# Designing a minibinder for a Nocardiopsis TPR protein

The target is a tetratricopeptide (TPR) repeat protein from Nocardiopsis algeriensis, possibly just one domain of it.

Target sequence: MAWTNLGTALQQLRRFDEAIDAHTRAQQTFHQVGDAHREAMAWLGLGLDHANAGAREEAVKALSQAVPLFEVSGDDHTAAAVRDLIAQIQGNPD

Starting binder: MDKILKELKKLLSSLKSALGKAKKDNFSRSDALSYFIYYFISFLKIFVKIKKKGKKPNKKIEEELESIAEIFSEFYEYILSLP

Predicted complex (target, then binder):
């Protein structure tokens, strides 16, 4: 079962659905309190969860939310790294 | 698949070293995130190669992927703990 699909093996170990739920709640909380950098991190976590699950479009959507929040919070270095990650995901279509 | 396994072993070793360095040198949250994202991109490049082969990964590859996922999870949780 785990050996038939890389995403399935990672899912078994990381519990991607649980991670997605946790990052979604964190994103909503940090949005409500106005902590842009921590909200950006929650969007990054969501993007990574979706990327690990093979959900490419969902990953790009979440990562694209993180970029402006990193920028507005002054973390241009991380914003640039996230742009590189988006490009990597989009350059490898299924 | 032997080359992919070697790449995964190298990634695991480098990722562990990067997490250790981030902790020991008290990286800022931003610097630790940059390390994490760099290695995650490296992982995705290997993951694409695995998918392109179209064959199910052998047990050794699955074990390396599990170990890598554990370290990425630990790394990200560490970053979340930073101010």
């Amino acid at each position: 079962m785990a050996w038939t699909n890389l995403g399935t093996a990672l899912q078994q170990l990381r519990r991607f659905d649980e991670a997605i739920d946790a990052h979604t709640r964190a994103q909503q909380t940090f949005h409500q309190v106005g902590d842009a950098h921590r909200e950006a991190m929650a969007w990054l976590g969501l993007g990574l969860d979706h990327a690990n699950a093979g959900a490419r479009e969902e990953a790009v959507k979440a990562l694209s939310q993180a970029v402006p929040l990193f920028e507005v919070s002054g973390d241009d270095h991380t914003a640039a790294a996230v742009r590189d990650l988006i490009a990597q995901i989009q350059g490898n279509p299924d | 698949m032997d080359k992919i396994l070697k790449e995964l072993k190298k990634l695991l070793s480098s990722l562990k070293s990067a997490l250790g360095k981030a902790k020991k040198d008290n990286f800022s949250r931003s610097d630790a995130l940059s390390y994490f994202i760099y290695y995650f991109i490296s992982f995705l490049k290997i993951f694409v190669k695995i998918k392109k082969k179209g064959k199910k990964p052998n047990k050794k590859i699955e074990e390396e992927l599990e170990s890598i996922a554990e370290i990425f999870s630990e790394f990200y949780e560490y970053i979340l703990s930073l101010p």

Every structure and every verdict on binding here comes from prediction, not measurement.

## 1. Leu33→Lys and Glu62→Met

Problem: In what direction, if any, would the binder replacements Leu33→Lys and Glu62→Met move predicted binding?

Solution: Downward, relative to the parent (the best design so far, here the starting one). Leu33, in helix 2, nestles against the target's Met41, Phe70 and Thr78, while Glu62, in helix 3, has no lasting contact. The mutant cannot be placed reliably. A charge probably suits that greasy patch poorly, but the two effects cannot be separated.

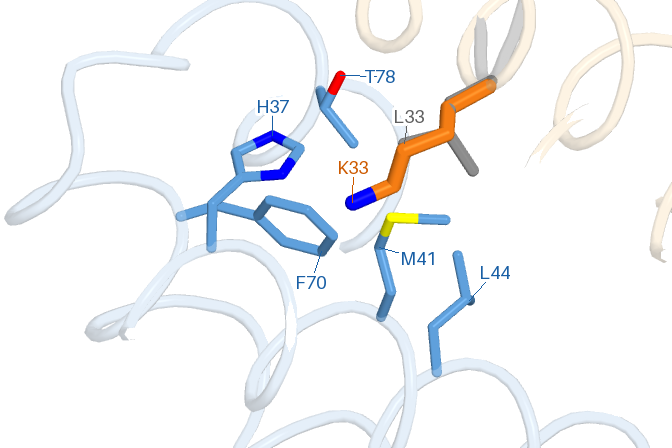
Leu33→Lys overlaid on the parent's pose near Met41, Phe70 and Thr78, with the old side chain gray, the new one orange and target residues blue. Throughout, dashed lines are the polar contacts of just the one model drawn; the text follows the consensus of the predictions, so the two can differ.

## 2. Ile37→Leu

Problem: Say what Ile37→Leu does to the modelled interaction.

Solution: It loosens it. Ile37, in helix 2, rests on the target's Leu44 and Ala81, and with leucine the binder's placement becomes uncertain. Both side chains are equally greasy, so the position of the branch may matter.

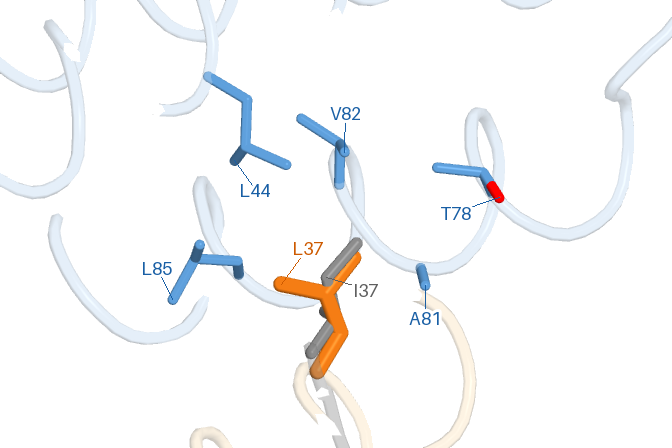
Ile37→Leu beside the target's Leu44, Ala81 and Leu85.

## 3. Phe36→Tyr

Problem: Phe36→Tyr would impair predicted recognition of the target. True?

Solution: True. Phe36, in helix 2, leans on the target's Leu48, whereas the mutant has no dependable pose. The added hydroxyl may be too bulky or polar beside that leucine.

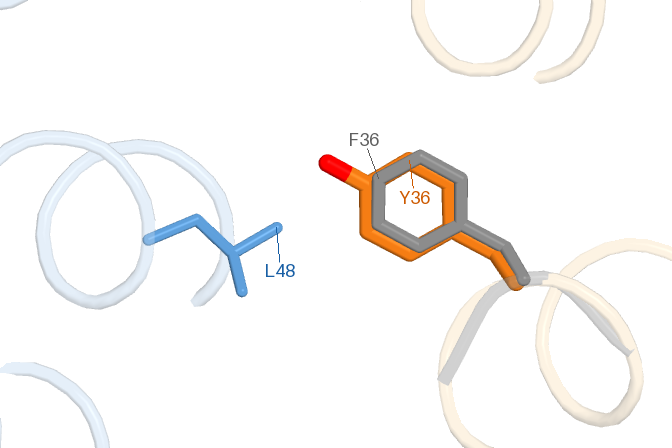
Phe36→Tyr overlaid on the parent's pose beside the target's Leu48.

## 4. Val48→Glu

Problem: Does Val48→Glu help or hurt predicted binding?

Solution: It helps, and this mutant becomes the parent. Val48, in helix 2, only grazes the target's Asn92, but glutamate forms a salt bridge with its Arg56. The binder shifts, bringing Phe47 onto the target's Leu10 and Lys51 near the like-charged Arg56. The new charge pair plausibly outweighs that repulsion.

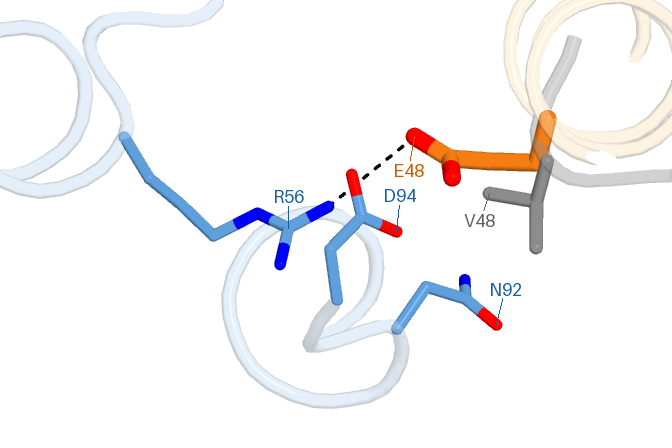
Val48→Glu with the target's Arg56, Asn92 and Asp94.

## 5. Tyr76→Leu

Problem: Which way, if any, would Tyr76→Leu move predicted binding?

Solution: Sharply downward. Tyr76, in helix 3, lies against the target's Trp3 and Met41 and hydrogen-bonds to the Met41 backbone. The mutant has no reliable pose, probably because leucine offers neither the broad ring nor the hydroxyl.

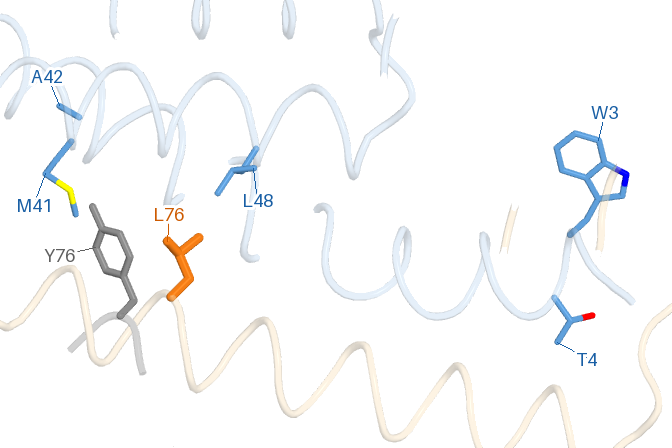
Tyr76→Leu near the target's Trp3 and Met41.

## 6. Ile37→Leu with Glu48 present

Problem: Say what Ile37→Leu does to the modelled interaction now that the parent carries Glu48.

Solution: It loosens it greatly. Here Ile37 sits on the target's Ala81, and leucine again leaves the docking uncertain. The repeated result suggests a need for isoleucine's shape.

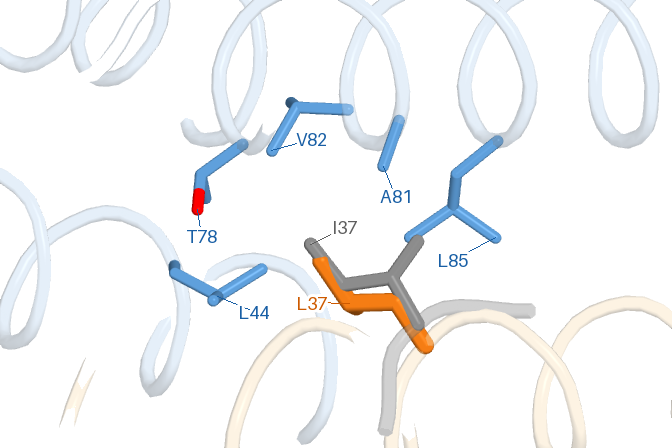
Ile37→Leu among the target's Leu44, Ala81 and Leu85.

## 7. Asp31→Ser

Problem: Asp31→Ser would impair predicted recognition. True?

Solution: Not true; recognition stays about level, and the parent is kept. Asp31, in helix 2, just brushes the target's His77, and serine has no lasting contact. As the pose shifts, binder Ser34 trades its hydrogen bond to the target's His77 for one to Thr78, Tyr76 gains the target's Leu48, and Phe47 leaves its Leu10. These changes may cancel out.

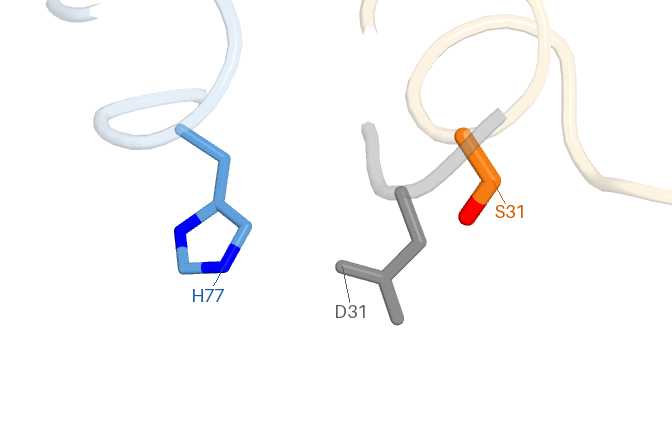
Asp31→Ser beside the target's His77.

## 8. Ser34→Leu and Ser73→Gly

Problem: Do Ser34→Leu and Ser73→Gly together help or hurt predicted binding?

Solution: They help greatly, and both pass into the new parent. In helix 2, Ser34's hydrogen bond to the target's His77 gives way to leucine lying against that residue. In helix 3, Ser73 skims the target's Thr4, and glycine skims Gln12 instead.

The binder shifts so that Arg29, Tyr38 and Phe43 meet the target's Met41, Ala81 and Leu10, respectively. Glu48 loses its salt bridge, and Ser30 its bond to the target's Thr78. Better nonpolar packing may explain the gain, but neither replacement can be credited alone.

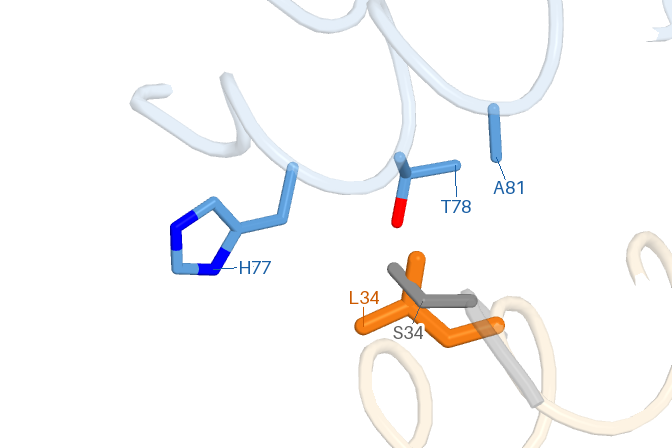
Ser34→Leu with the target's His77, Thr78 and Ala81.

## 9. Leu82→Trp

Problem: In what direction, if any, would Leu82→Trp move predicted binding?

Solution: Steeply downward. Leu82, in the binder's tail, hydrogen-bonds through its backbone to the target's Arg38, which tryptophan hardly reaches. Binder Arg29 and Tyr76 also stop resting on the target's Arg38 and Phe16, though Phe40 gains its Asn52. The large ring may displace the tail.

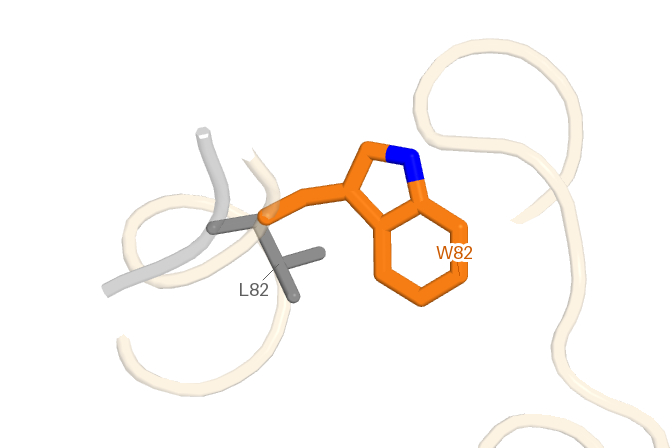
Leu82→Trp, with no target residue close enough to be drawn.

## 10. Gly73→Thr

Problem: Say what Gly73→Thr does to the modelled interaction.

Solution: It loosens it greatly. Gly73 only skims the target's Gln12, whereas threonine touches and hydrogen-bonds to its Arg14. However, binder Tyr38, Phe43 and Tyr76 lose the target's Ala81, Leu10 and Phe16, respectively. A branched side chain here may prevent closer packing elsewhere.

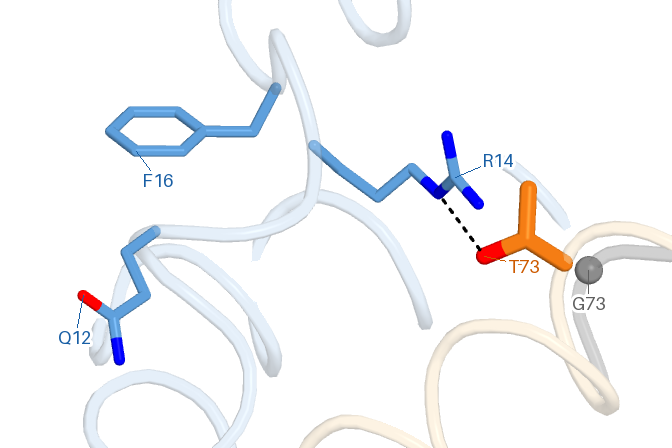
Gly73→Thr near the target's Gln12, Arg14 and Phe16.

## 11. Phe36→Leu

Problem: Phe36→Leu would impair predicted recognition. True?

Solution: Not true; recognition improves, and this mutant becomes the parent. Phe36 touches the target's Leu48, while leucine has no persistent partner. The binder resettles, with Phe40 gaining the target's Ala51 and Asn52, and Leu44 its Ile89. Meanwhile Arg29, Phe43 and Phe47 lose packing. Given the tyrosine result, less bulk here may let neighbors seat better.

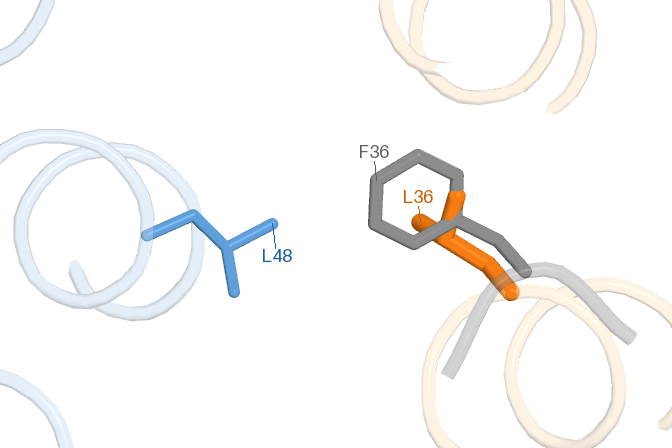
Phe36→Leu beside the target's Leu48.

## 12. Arg29→Phe

Problem: Does Arg29→Phe help or hurt predicted binding?

Solution: It hurts badly. Arg29, early in helix 2, hydrogen-bonds to the target's His37 and lies along His37 and Met41, despite the like-charged Arg38 nearby. The mutant cannot be docked with confidence. Arginine's reach and hydrogen bonding seem to outweigh the repulsion.

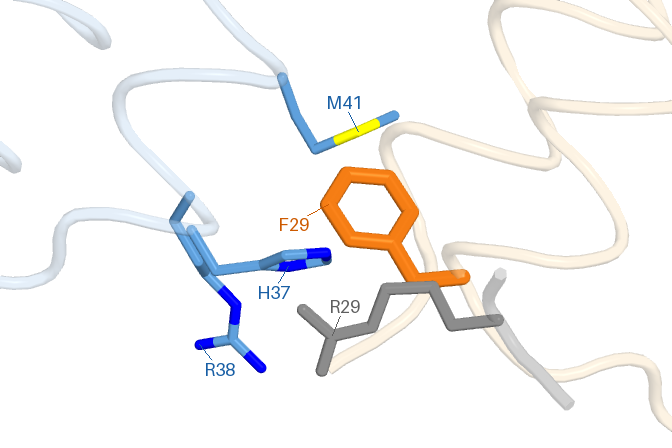
Arg29→Phe with the target's His37, Arg38 and Met41.

## 13. Leu33→His

Problem: Which way, if any, would Leu33→His move predicted binding?

Solution: Far downward. Leu33 still fills the patch formed by the target's Met41, Phe70 and Thr78, and histidine leaves no trustworthy pose. As the earlier lysine mutant hints, this site appears to disfavor polar side chains.

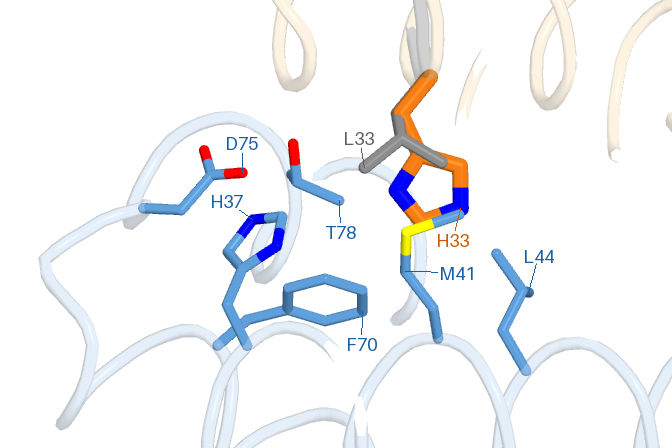
Leu33→His overlaid on the parent's pose near the target's Met41, Phe70 and Thr78.

## 14. Ile37→Val

Problem: Say what Ile37→Val does to the modelled interaction.

Solution: It loosens it greatly. Valine keeps isoleucine's contacts with the target's Leu44, Ala81 and Leu85 and adds Val82, so local contacts do not explain the drop. The pose shifts, and despite gains elsewhere, binder Tyr38 and Ile41 lose their packing against the target's Asp84 and Gln88. With leucine also disfavored, both size and branching seem to count.

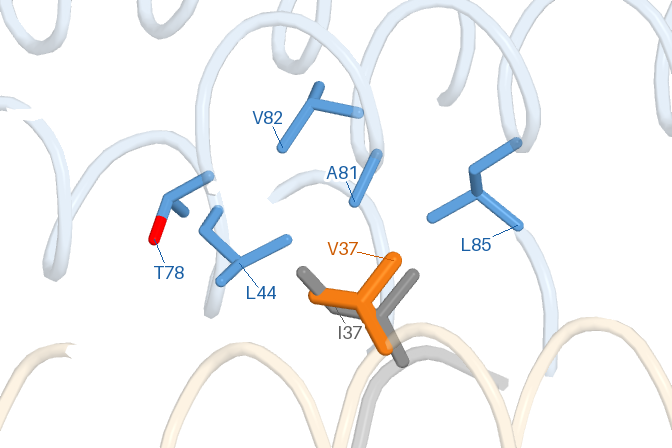
Ile37→Val among the target's Leu44, Ala81, Val82 and Leu85.

## 15. Phe47→Arg

Problem: Phe47→Arg would impair predicted recognition. True?

Solution: Not true; recognition improves, giving a new parent. Phe47, in helix 2, by now has no regular contact. Arginine lies against the target's Asn52 and hydrogen-bonds to its side chain and backbone, which likely drives the gain. Binder Tyr76 and Leu80 also leave the target's Thr4 and meet its His23 and Phe30, respectively.

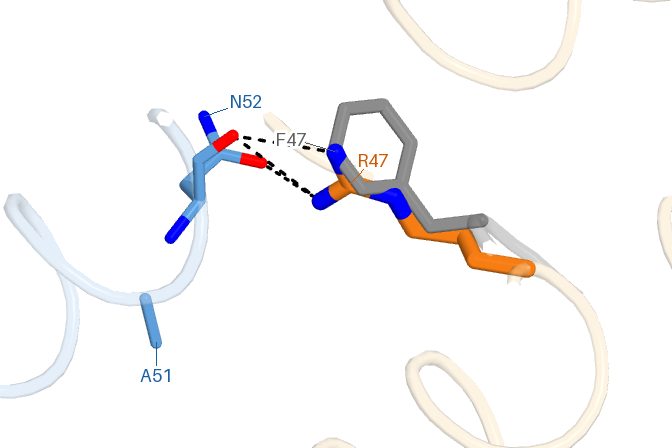
Phe47→Arg beside the target's Ala51 and Asn52.

## 16. Leu44→Phe

Problem: Does Leu44→Phe help or hurt predicted binding?

Solution: Neither, so the parent stays. Binder Leu44, in helix 2, touches the target's Gln88 and Ile89. Phenylalanine keeps both and reaches Asn92, but binder Ile37 loses the target's Leu85, perhaps offsetting the addition.

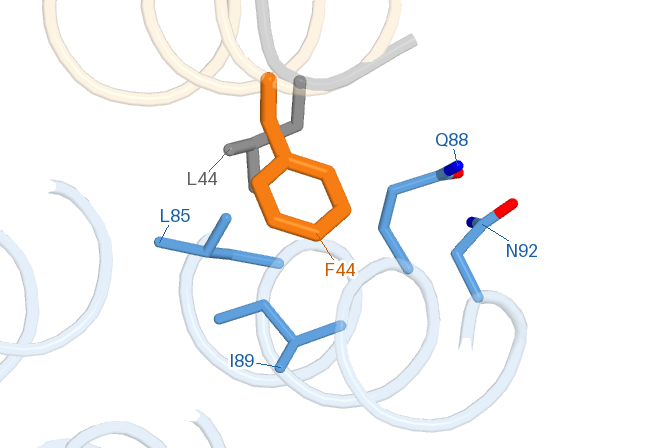
Leu44→Phe with the target's Leu85, Gln88, Ile89 and Asn92.

## What the target wants

The best design is mutant 15, carrying Ser34→Leu, Phe36→Leu, Phe47→Arg, Val48→Glu and Ser73→Gly. Its interface is confidently modelled, and it is predicted to bind far better than the starting binder.

Final binder: MDKILKELKKLLSSLKSALGKAKKDNFSRSDALLYLIYYFISFLKIREKIKKKGKKPNKKIEEELESIAEIFGEFYEYILSLP

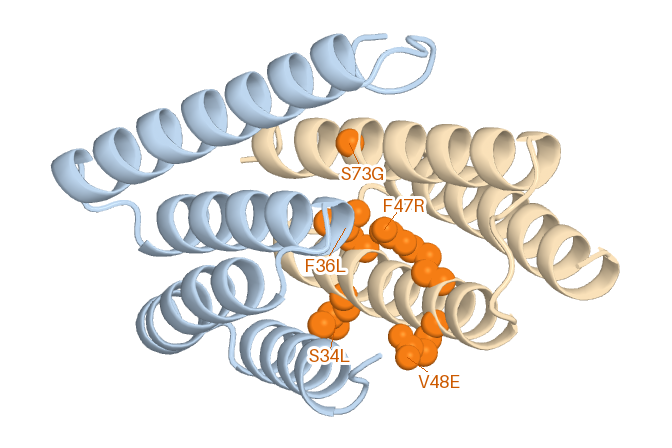
The final complex, with the target pale blue, the binder pale orange and side chains that differ from the start as orange spheres.

The predictions favor a largely nonpolar face on binder helix 2: leucine at 33 against the target's Met41 and Phe70, and specifically isoleucine at 37 against its Leu44, Ala81 and Leu85. Binder Phe40 and Ile41, never varied, extend this face, and position 44 accepts leucine or phenylalanine. Leu34 and Gly73 are favored as a pair.

Hydrogen bonds flank this core, from binder Arg29 to the target's His37, Arg47 to Asn52, Tyr76 to the Met41 backbone, and the Leu82 backbone to Arg38. Glu48 helps when introduced, though its salt bridge does not persist.

The predictions argue against polar side chains at 33, leucine or valine at 37, and giving up Arg29 or Tyr76. They also disfavor extra bulk, whether aromatic rings at 36, threonine at 73 or tryptophan at 82.